Mutations in a helical minibinder against a nucleotidyltransferase domain-containing protein

The target was a nucleotidyltransferase domain-containing protein from Pseudomonadota, represented by this sequence: MAAISDIDILAAARSALPDLQALVLFGSRAVGTDGPDSDLDLAVLLPKPADPVRLWEAGEAIARQLNVDVDLVDLRTASTVMQFQIITTGRRLFADGAEADRYDAYIMSAMTSLNEARAPLLADIVRDGRVYGG

The starting design was a minibinder of 69 residues: MDRRLERLVRHYGRRILPTLVERLVYVVARFRARGEGNPGDAAQDVVEELSYEFMTTVARVAARIAEEQ

Backbone model:
């Protein structure tokens, strides 16, 4: 089976989502641990959080065009940990303007805040087996 | 057999737990910082809200799938 090129992925994603602001390939294919049956893991940045039906239809359209199973993630609504993993381990295939860079900065800040919030909880769990201090 | 519904549930199911954990971290962090309210009640509210969000999202997409058939 021929490898799916970045150009083909981008073309399919832009066709399915004309307002695409950024596209990131992540998961096994981005880090080179993929097998022949690996999903194509794609994260998209859109002007606002995507309607779930629209996102589903876009994922199906990309999958049909590329003949591969697609896992399509809306970057704006993913958890902070997932957002951080996507932007730090993924490969950005497309960005339209400065919004993608601003949103990456937002994710970095959100991850810093999460780490600050959870560090005392994790320390208490290790010491006492408790989730809240006291 | 329509595997699209299975994929839909797997997609959102894989994402609900990390979201739940993250929201619960902030419930506990706020309680530790302020000592106000009942963190158990707040955690239950998070579970109920996220369950509703998950159910309505899956239901909307599943209805669209059914309309295509």
């Amino acid at each position: 089976m021929a490898a799916i090129s970045d150009i083909d992925i981008l073309a399919a994603a832009r066709s399915a989502l004309p307002d695409l602001q950024a596209l990131v390939l992540f998961g096994s294919r981005a880090v080179g641990t993929d097998g022949p049956d690996s999903d194509l893991d794609l994260a998209v940045l859109l002007p606002k959080p995507a309607d779930p039906v629209r996102l589903w239809e876009a994922g199906e359209a990309i999958a049909r065009q590329l003949n591969v199973d697609v896992d399509l993630v809306d970057l704006r609504t993913a958890s902070t940990v997932m957002q951080f993993q996507i932007i730090t381990t993924g490969r950005r295939l497309f960005a339209d303007g400065a919004e993608a860079d601003r949103y990456d900065a937002y994710i970095m800040s959100a991850m810093t805040s999460l780490n600050e919030a959870r560090a005392p909880l994790l320390a208490d769990i290790v010491r006492d087996g408790r989730v809240y201090g006291g | 057999m329509d595997r699209r519904l299975e994929r839909l549930v797997r997609h959102y199911g894989r994402r609900i737990l990390p979201t739940l954990v993250e929201r619960l971290v902030y419930v506990v962090a706020r309680f530790r910082a302020r000592g106000e309210g009942n963190p158990g009640d707040a955690a239950q509210d998070v579970v109920e809200e996220l369950s509703y969000e998950f159910m309505t999202t899956v239901a909307r997409v599943a209805a669209r799938i059914a309309e295509e058939q």

The site combined acidic and nonpolar surfaces. At one end, the target's Pro52, Val53 and Trp56 lay among Asp51, Glu57 and Glu60, beside an acidic stretch containing Asp69 and Asp71. The site continued past target Thr80 and Met82 to a helix bearing Leu114, Ala117, Leu121 and Asp124. The binder's first helix spanned these regions, while its second faced the patch around target Trp56.

All structures and outcomes described here came from computed predictions of the interface, not from measurements of affinity. Each variant was made from, and compared with, the best design up to that point, called the parent sequence.

1. The variant carrying R15F, E22K, R32S and R64P was expected to reduce affinity sharply. In the parent sequence, binder Arg15, Arg32 and Arg64 formed salt bridges with target Asp71, Asp124 and Glu57, respectively, and binder Glu22 hydrogen-bonded to target Thr80. The mutations removed or reversed these charges and put a helix-breaking proline in the second helix. No reliable binding mode emerged, and the variant was discarded.

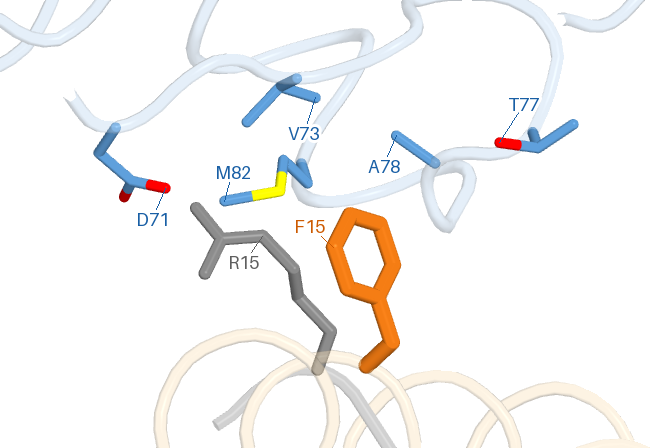
R15F is overlaid on the parent's pose near target Asp71, Val73 and Met82, with the old side chain gray, the new one orange and target residues blue. Throughout, dashed lines are the polar contacts of just the one model drawn; the description keeps to bonds found in a majority of the models.

2. Together, R4V, E22S, V25R and I65Y greatly underperformed in silico. Binder Arg4 and Ile65 had rested against target Trp56, binder Glu22 had engaged target Thr80, and binder Val25 had nestled among target Leu114, Ala117, Arg118 and Leu121. An arginine may have been too large for that last site and repelled by its positive charge, but the complex was too uncertain to show this.

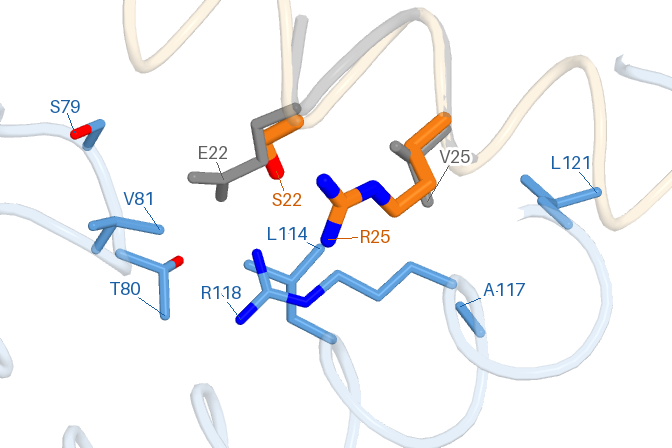
V25R and E22S are superimposed on the parent's pose beside target Thr80, Leu114, Arg118 and Leu121.

3. A large loss of affinity was also predicted for R32F, R60H, R64W and I65Y. Ring-bearing side chains replaced the binder arginines that had paired with target Asp124, Asp51 and Glu57, along with the isoleucine on target Trp56. Lost charge pairing and added bulk were both plausible causes, although the variant could not be placed with confidence.

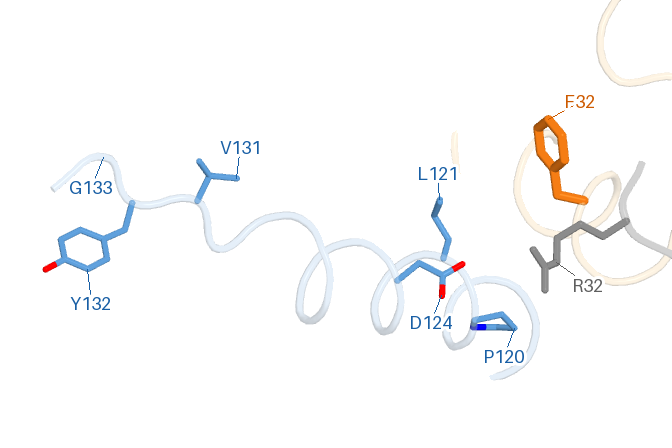
R32F is shown with target Pro120, Leu121, Asp124 and Tyr132.

4. The combination of R15L, V25T and R64K outperformed the starting design in silico and became the parent sequence. Binder Leu15, in the first helix, gave up the salt bridge to target Asp71 and lay against target Val73 as well as Met82, nonpolar partners suited to leucine. Binder Thr25 kept the valine's neighbors except target Leu121, and binder Lys64 preserved the bridge to target Glu57. New salt bridges also joined binder Arg4 and Arg7 to target Glu60 and Asp39, respectively. No single mutation could be credited.

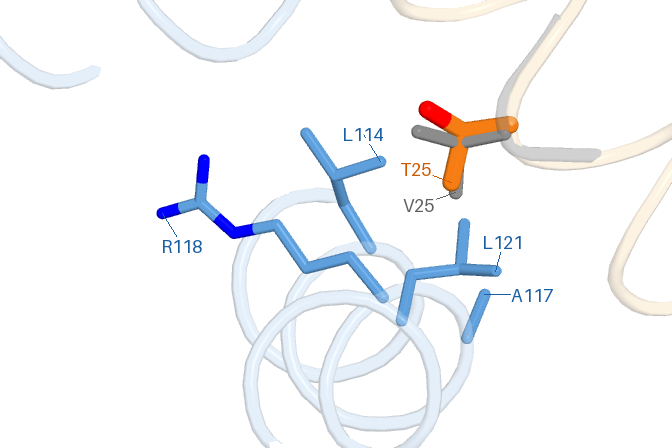
V25T appears among target Leu114, Ala117, Arg118 and Leu121.

5. H11L alone was expected to enhance affinity and was carried forward. Binder His11, in the first helix, had hydrogen-bonded to Asp71 and the Leu72 backbone on a target strand. Leucine simply packed against target Asp71, which gained a salt bridge from binder Arg7. A nonpolar residue here may have covered the strand while leaving the carboxylate free for a charged partner.

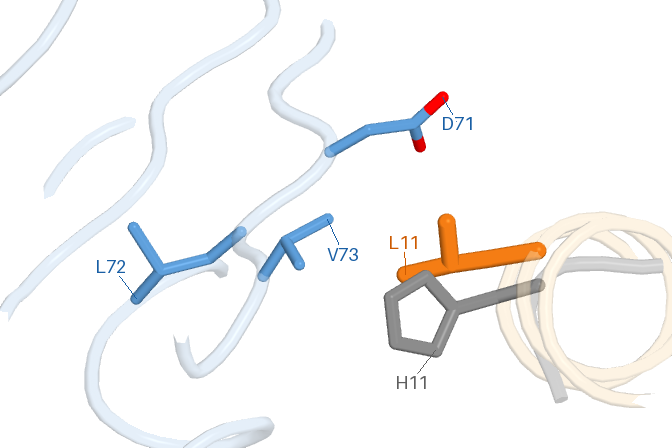
H11L is shown beside target Asp71, Leu72 and Val73.

6. The E22D variant underperformed in silico. The shorter acid still hydrogen-bonded to the side chain and backbone of target Thr80, but touched target Ser79 instead of Leu114. Farther along the helix, binder Leu15 left target Val73, and binder Arg7 exchanged target Asp39 and Asp71 for Glu60. Holding the threonine with a shorter side chain may have pulled the helix away from its other partners.

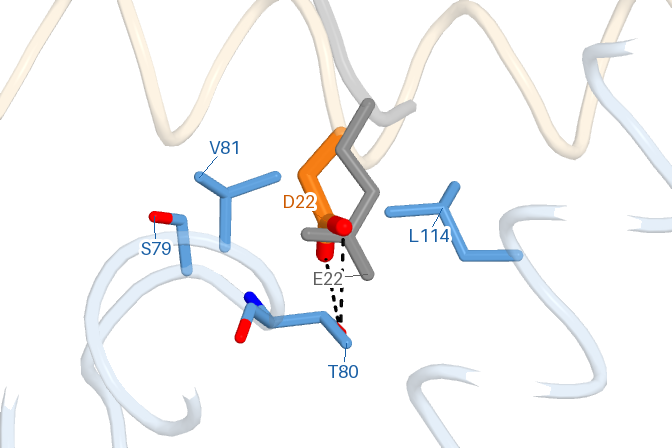
E22D is drawn with target Ser79, Thr80, Val81 and Leu114.

7. R4N, R14N, P18T and T57M were jointly expected to reduce affinity substantially. Binder Asn4 kept contact with target Trp56 but not Glu60, and binder Asn14 lost the arginine's salt bridges to target Asp41 and Asp71. Binder Thr18 added a hydrogen bond to target Ser79, while binder Met57 stayed on target Pro52. The removal of positive charge opposite an acidic surface probably outweighed the new bond.

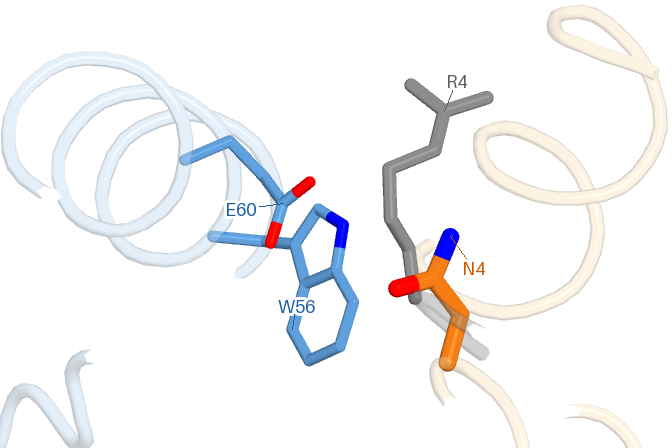
R4N appears next to target Trp56 and Glu60.

8. With R4K as its only mutation, the next variant underperformed the parent sequence in silico. Binder Arg4, near the start of the first helix, had lain against target Trp56 and Glu60. Lysine formed a salt bridge with the glutamate but lost the tryptophan. Charge alone therefore seemed insufficient, perhaps because arginine's flat guanidinium group suits an aromatic surface better.

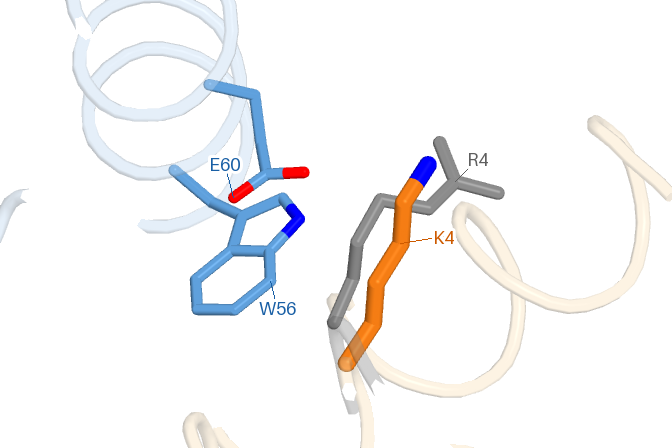
R4K is shown with target Trp56 and Glu60.

9. Lower affinity was predicted for L11M. Methionine contacted target Asp71 as leucine had, but binder Arg7 lost its bridges to target Asp39 and Asp71 and turned to Glu60, as it had with E22D. The flexible, unbranched side chain may have supported the neighboring charge network less well, and leucine was retained.

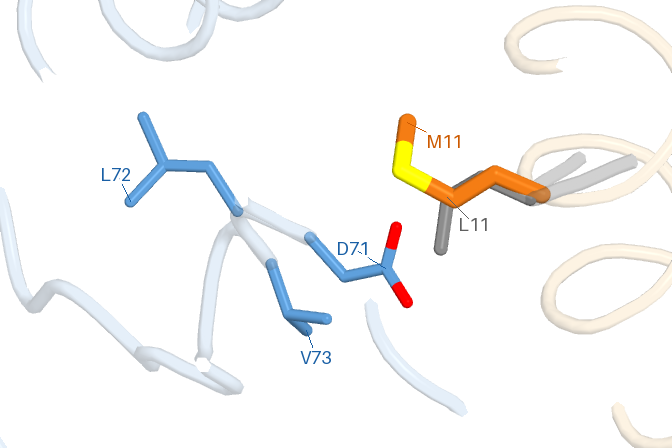
L11M is drawn alongside target Asp71, Leu72 and Val73.

10. The variant combining R3K, R4V, R7P and L11F underperformed by a wide margin in silico. Binder Arg3 had paired with target Asp69, and binder Arg7 with target Asp39, Asp69 and Asp71. Afterward, binder Pro7 only grazed target Trp56 and Glu60, and the other new residues found no lasting partners. Binder Leu8 and Leu15 also lost their packing, suggesting that much of this end of the helix had disengaged, possibly distorted by the proline.

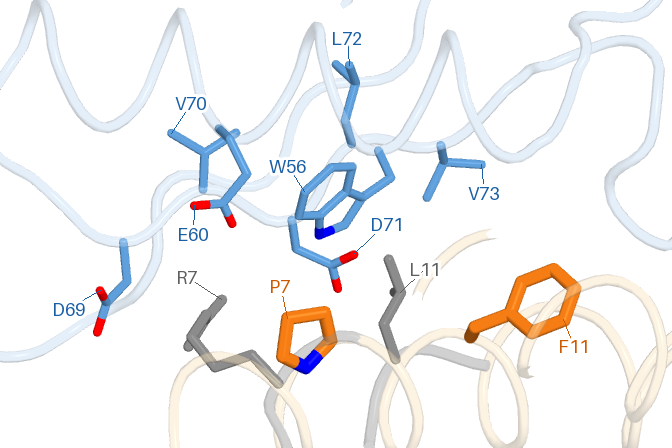
R7P and L11F are shown with target Trp56, Glu60, Asp69, Asp71 and Val73.

11. On its own, E22R was expected to reduce affinity severely. Binder Glu22 had hydrogen-bonded to the backbone and side chain of target Thr80, whereas the arginine variant yielded no dependable complex. A carboxylate accepts hydrogen bonds and a guanidinium group donates them, so this site probably required an acceptor.

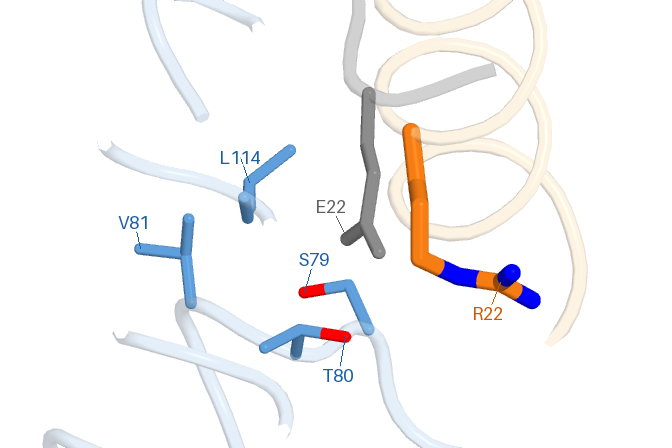
E22R appears with target Ser79, Thr80, Val81 and Leu114.

12. P18G, T19V, V28A and G40E together were expected to enhance affinity, and all entered the parent sequence. Binder Val19 settled against target Ser79, a loop residue that threonine had only brushed, and binder Ala28 met target Leu121, where valine had lacked a stable contact in the parent. Binder Gly18 remained marginal to the interface, and binder Glu40 had no consistent partner. Closer packing or removal of a proline from the first helix could have helped, but these effects were not separated.

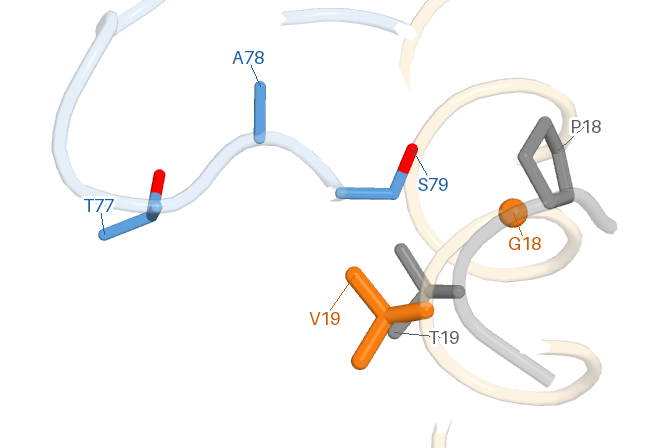
T19V and P18G are shown near target Thr77, Ala78 and Ser79.

13. The set L15R, G18E and K64R left predicted affinity about unchanged and was not adopted. Binder Arg15 regained target Asp71 and kept Val73 but lost Met82, while binder Arg7 gave up its own bridge to that aspartate. Binder Glu18 scarcely reached the target, and binder Arg64 paired with target Glu57 as lysine had. Positions 15 and 64 thus appeared to tolerate their original arginines in this setting.

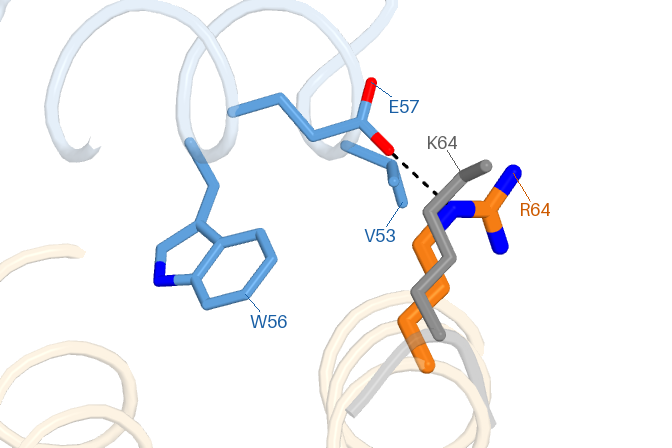
K64R is drawn with target Val53, Trp56 and Glu57.

14. A variant bearing L11E, A28K, A29L and R32Q underperformed heavily in silico. Its placement was uncertain, leaving only the parent's contacts as a guide. The mutations put an acid opposite target Asp71, enlarged the alanines facing target Leu121 and Ala117, and removed the charge that paired with target Asp124. Any of these could have contributed.

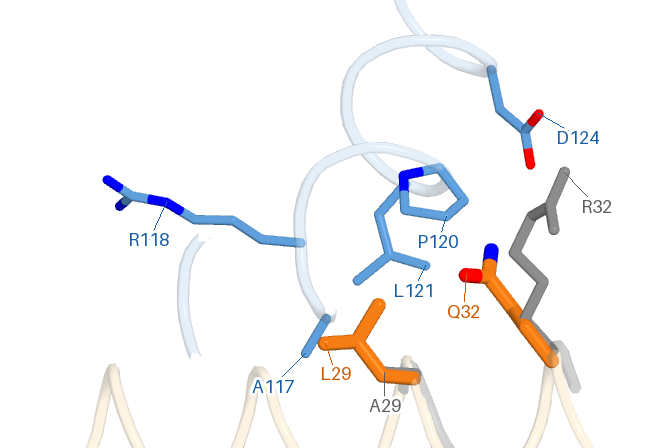
R32Q and A29L are overlaid on the parent's pose near target Ala117, Pro120, Leu121 and Asp124.

15. R32K performed on a par with the parent sequence in silico, so arginine stayed. Late in the first helix, lysine reproduced the packing against target Pro120 and Leu121 and the salt bridge to target Asp124. It also avoided arginine's close approach to the like charge of target Arg127, without evident benefit.

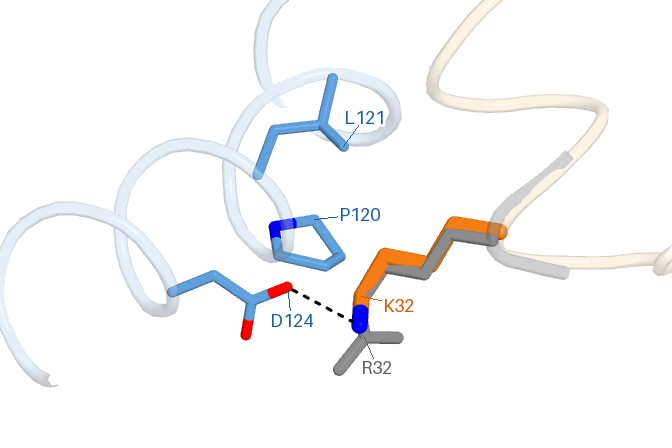
R32K appears beside target Pro120, Leu121 and Asp124.

16. For A28L, essentially no change in affinity was expected. Leucine kept target Leu121 and reached target Val131 and Tyr132, and binder Phe31 also met that tyrosine. These additions near the end of the target chain brought no advantage, for reasons the contacts did not reveal, and alanine was kept.

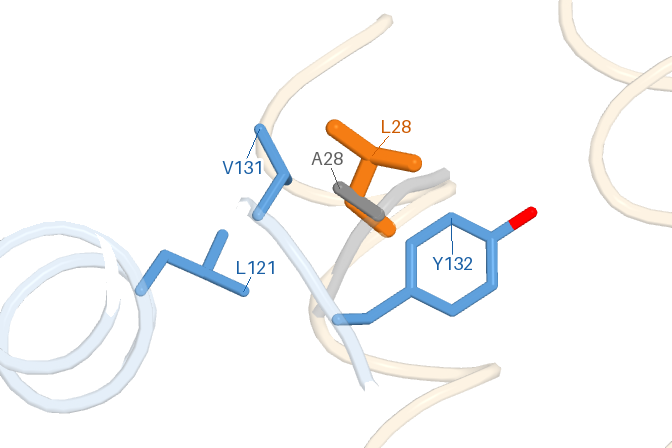
A28L is shown with target Leu121, Val131 and Tyr132.

17. The single mutation L11F roughly matched the parent sequence in silico and was not carried forward. The ring covered target Leu72 and Val73 in addition to Asp71. The strand apparently had room for an aromatic residue, which suggested that L11F alone did not account for the outcome of variant 10.

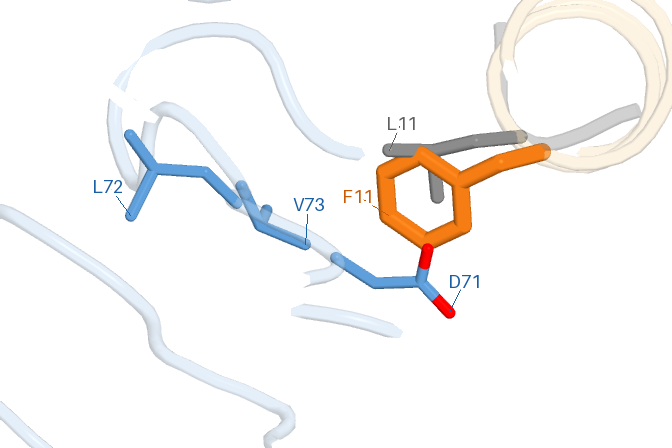
L11F is drawn against target Asp71, Leu72 and Val73.

18. Introducing Y12W, A29F, R60W and I65V was expected to reduce affinity greatly. The new residues kept contact with target Pro52, Ala117, Val53 and Trp56, respectively. However, binder Trp60 could not replace the salt bridge to target Asp51, and binder Lys64 lost its packing against target Val53 and Glu57. The missing charge and crowding by larger rings were possible explanations.

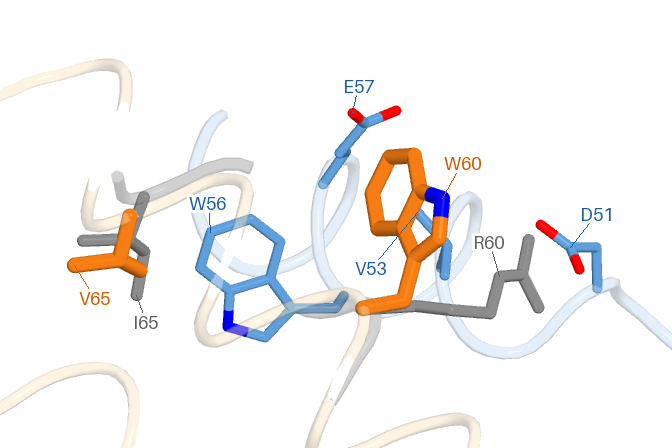
R60W and I65V appear with target Asp51, Val53, Trp56 and Glu57.

19. Combined with N38G, K64A and E67A, L11F underperformed in silico. Binder Phe11 covered the target strand as before, and binder positions 38 and 67 made no persistent contacts. Binder Ala64 lost lysine's packing and its salt bridge to target Glu57, and binder Leu15 parted from target Met82. Since L11F alone had been neutral, K64A was the likeliest cause, though it was not tested separately.

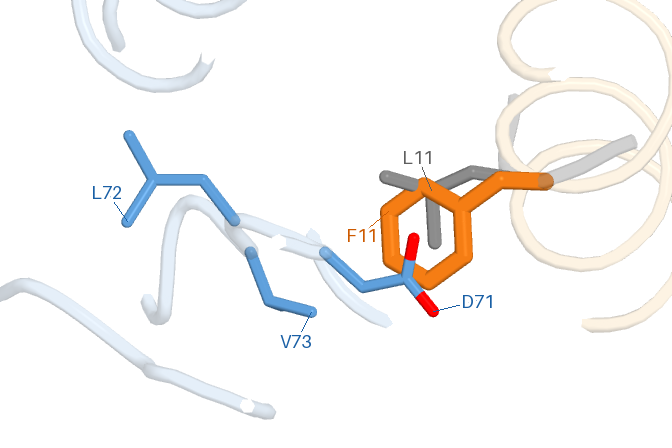
L11F is shown next to target Asp71, Leu72 and Val73.

The best design overall was variant 12, which carried H11L, R15L, P18G, T19V, V25T, V28A, G40E and R64K. It far outperformed the starting design in silico, and its interface was predicted with confidence. Its sequence was: MDRRLERLVRLYGRLILGVLVERLTYVAARFRARGEGNPEDAAQDVVEELSYEFMTTVARVAAKIAEEQ

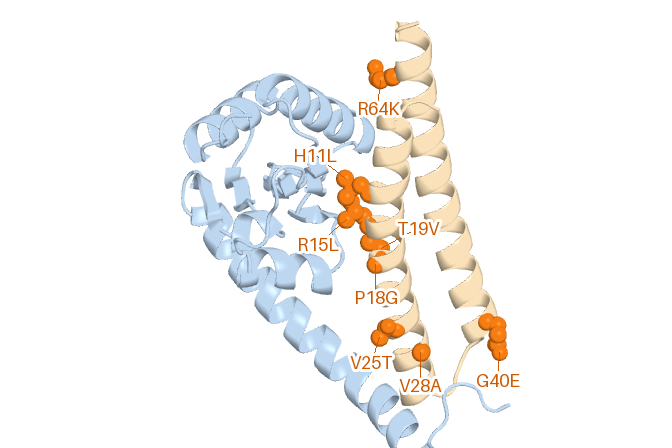
The whole final complex is shown with the target in pale blue, the binder in pale orange and the side chains that differ from the start as orange spheres.

Taken together, the predictions favored a binder that met the target's acids with positive charges and covered the surfaces between them with nonpolar side chains. On the first helix, binder Arg7 bridged target Asp39, Asp69 and Asp71, with binder Arg14 sharing the last of these. Arginine was preferred to lysine at binder position 4, where it joined binder Leu8, Val61 and Ile65 around target Trp56. At binder position 22, glutamate suited target Thr80 better than aspartate and far better than arginine. Either lysine or arginine served at binder positions 32 and 64, opposite target Asp124 and Glu57, while binder Arg60 paired with target Asp51.

Between these charges, binder position 11 favored leucine over histidine or methionine and accepted phenylalanine, and position 28 accepted alanine or leucine. Binder Leu15 and Val19 covered target Val73, Met82 and Ser79, and binder Thr25, Tyr26 and Ala29 lined the target helix around Ala117, although their individual contributions were not isolated. The predictions weighed most heavily against reversing the charge at binder position 22, and against combinations that removed salt bridges, including those that also introduced helical prolines or several bulky rings.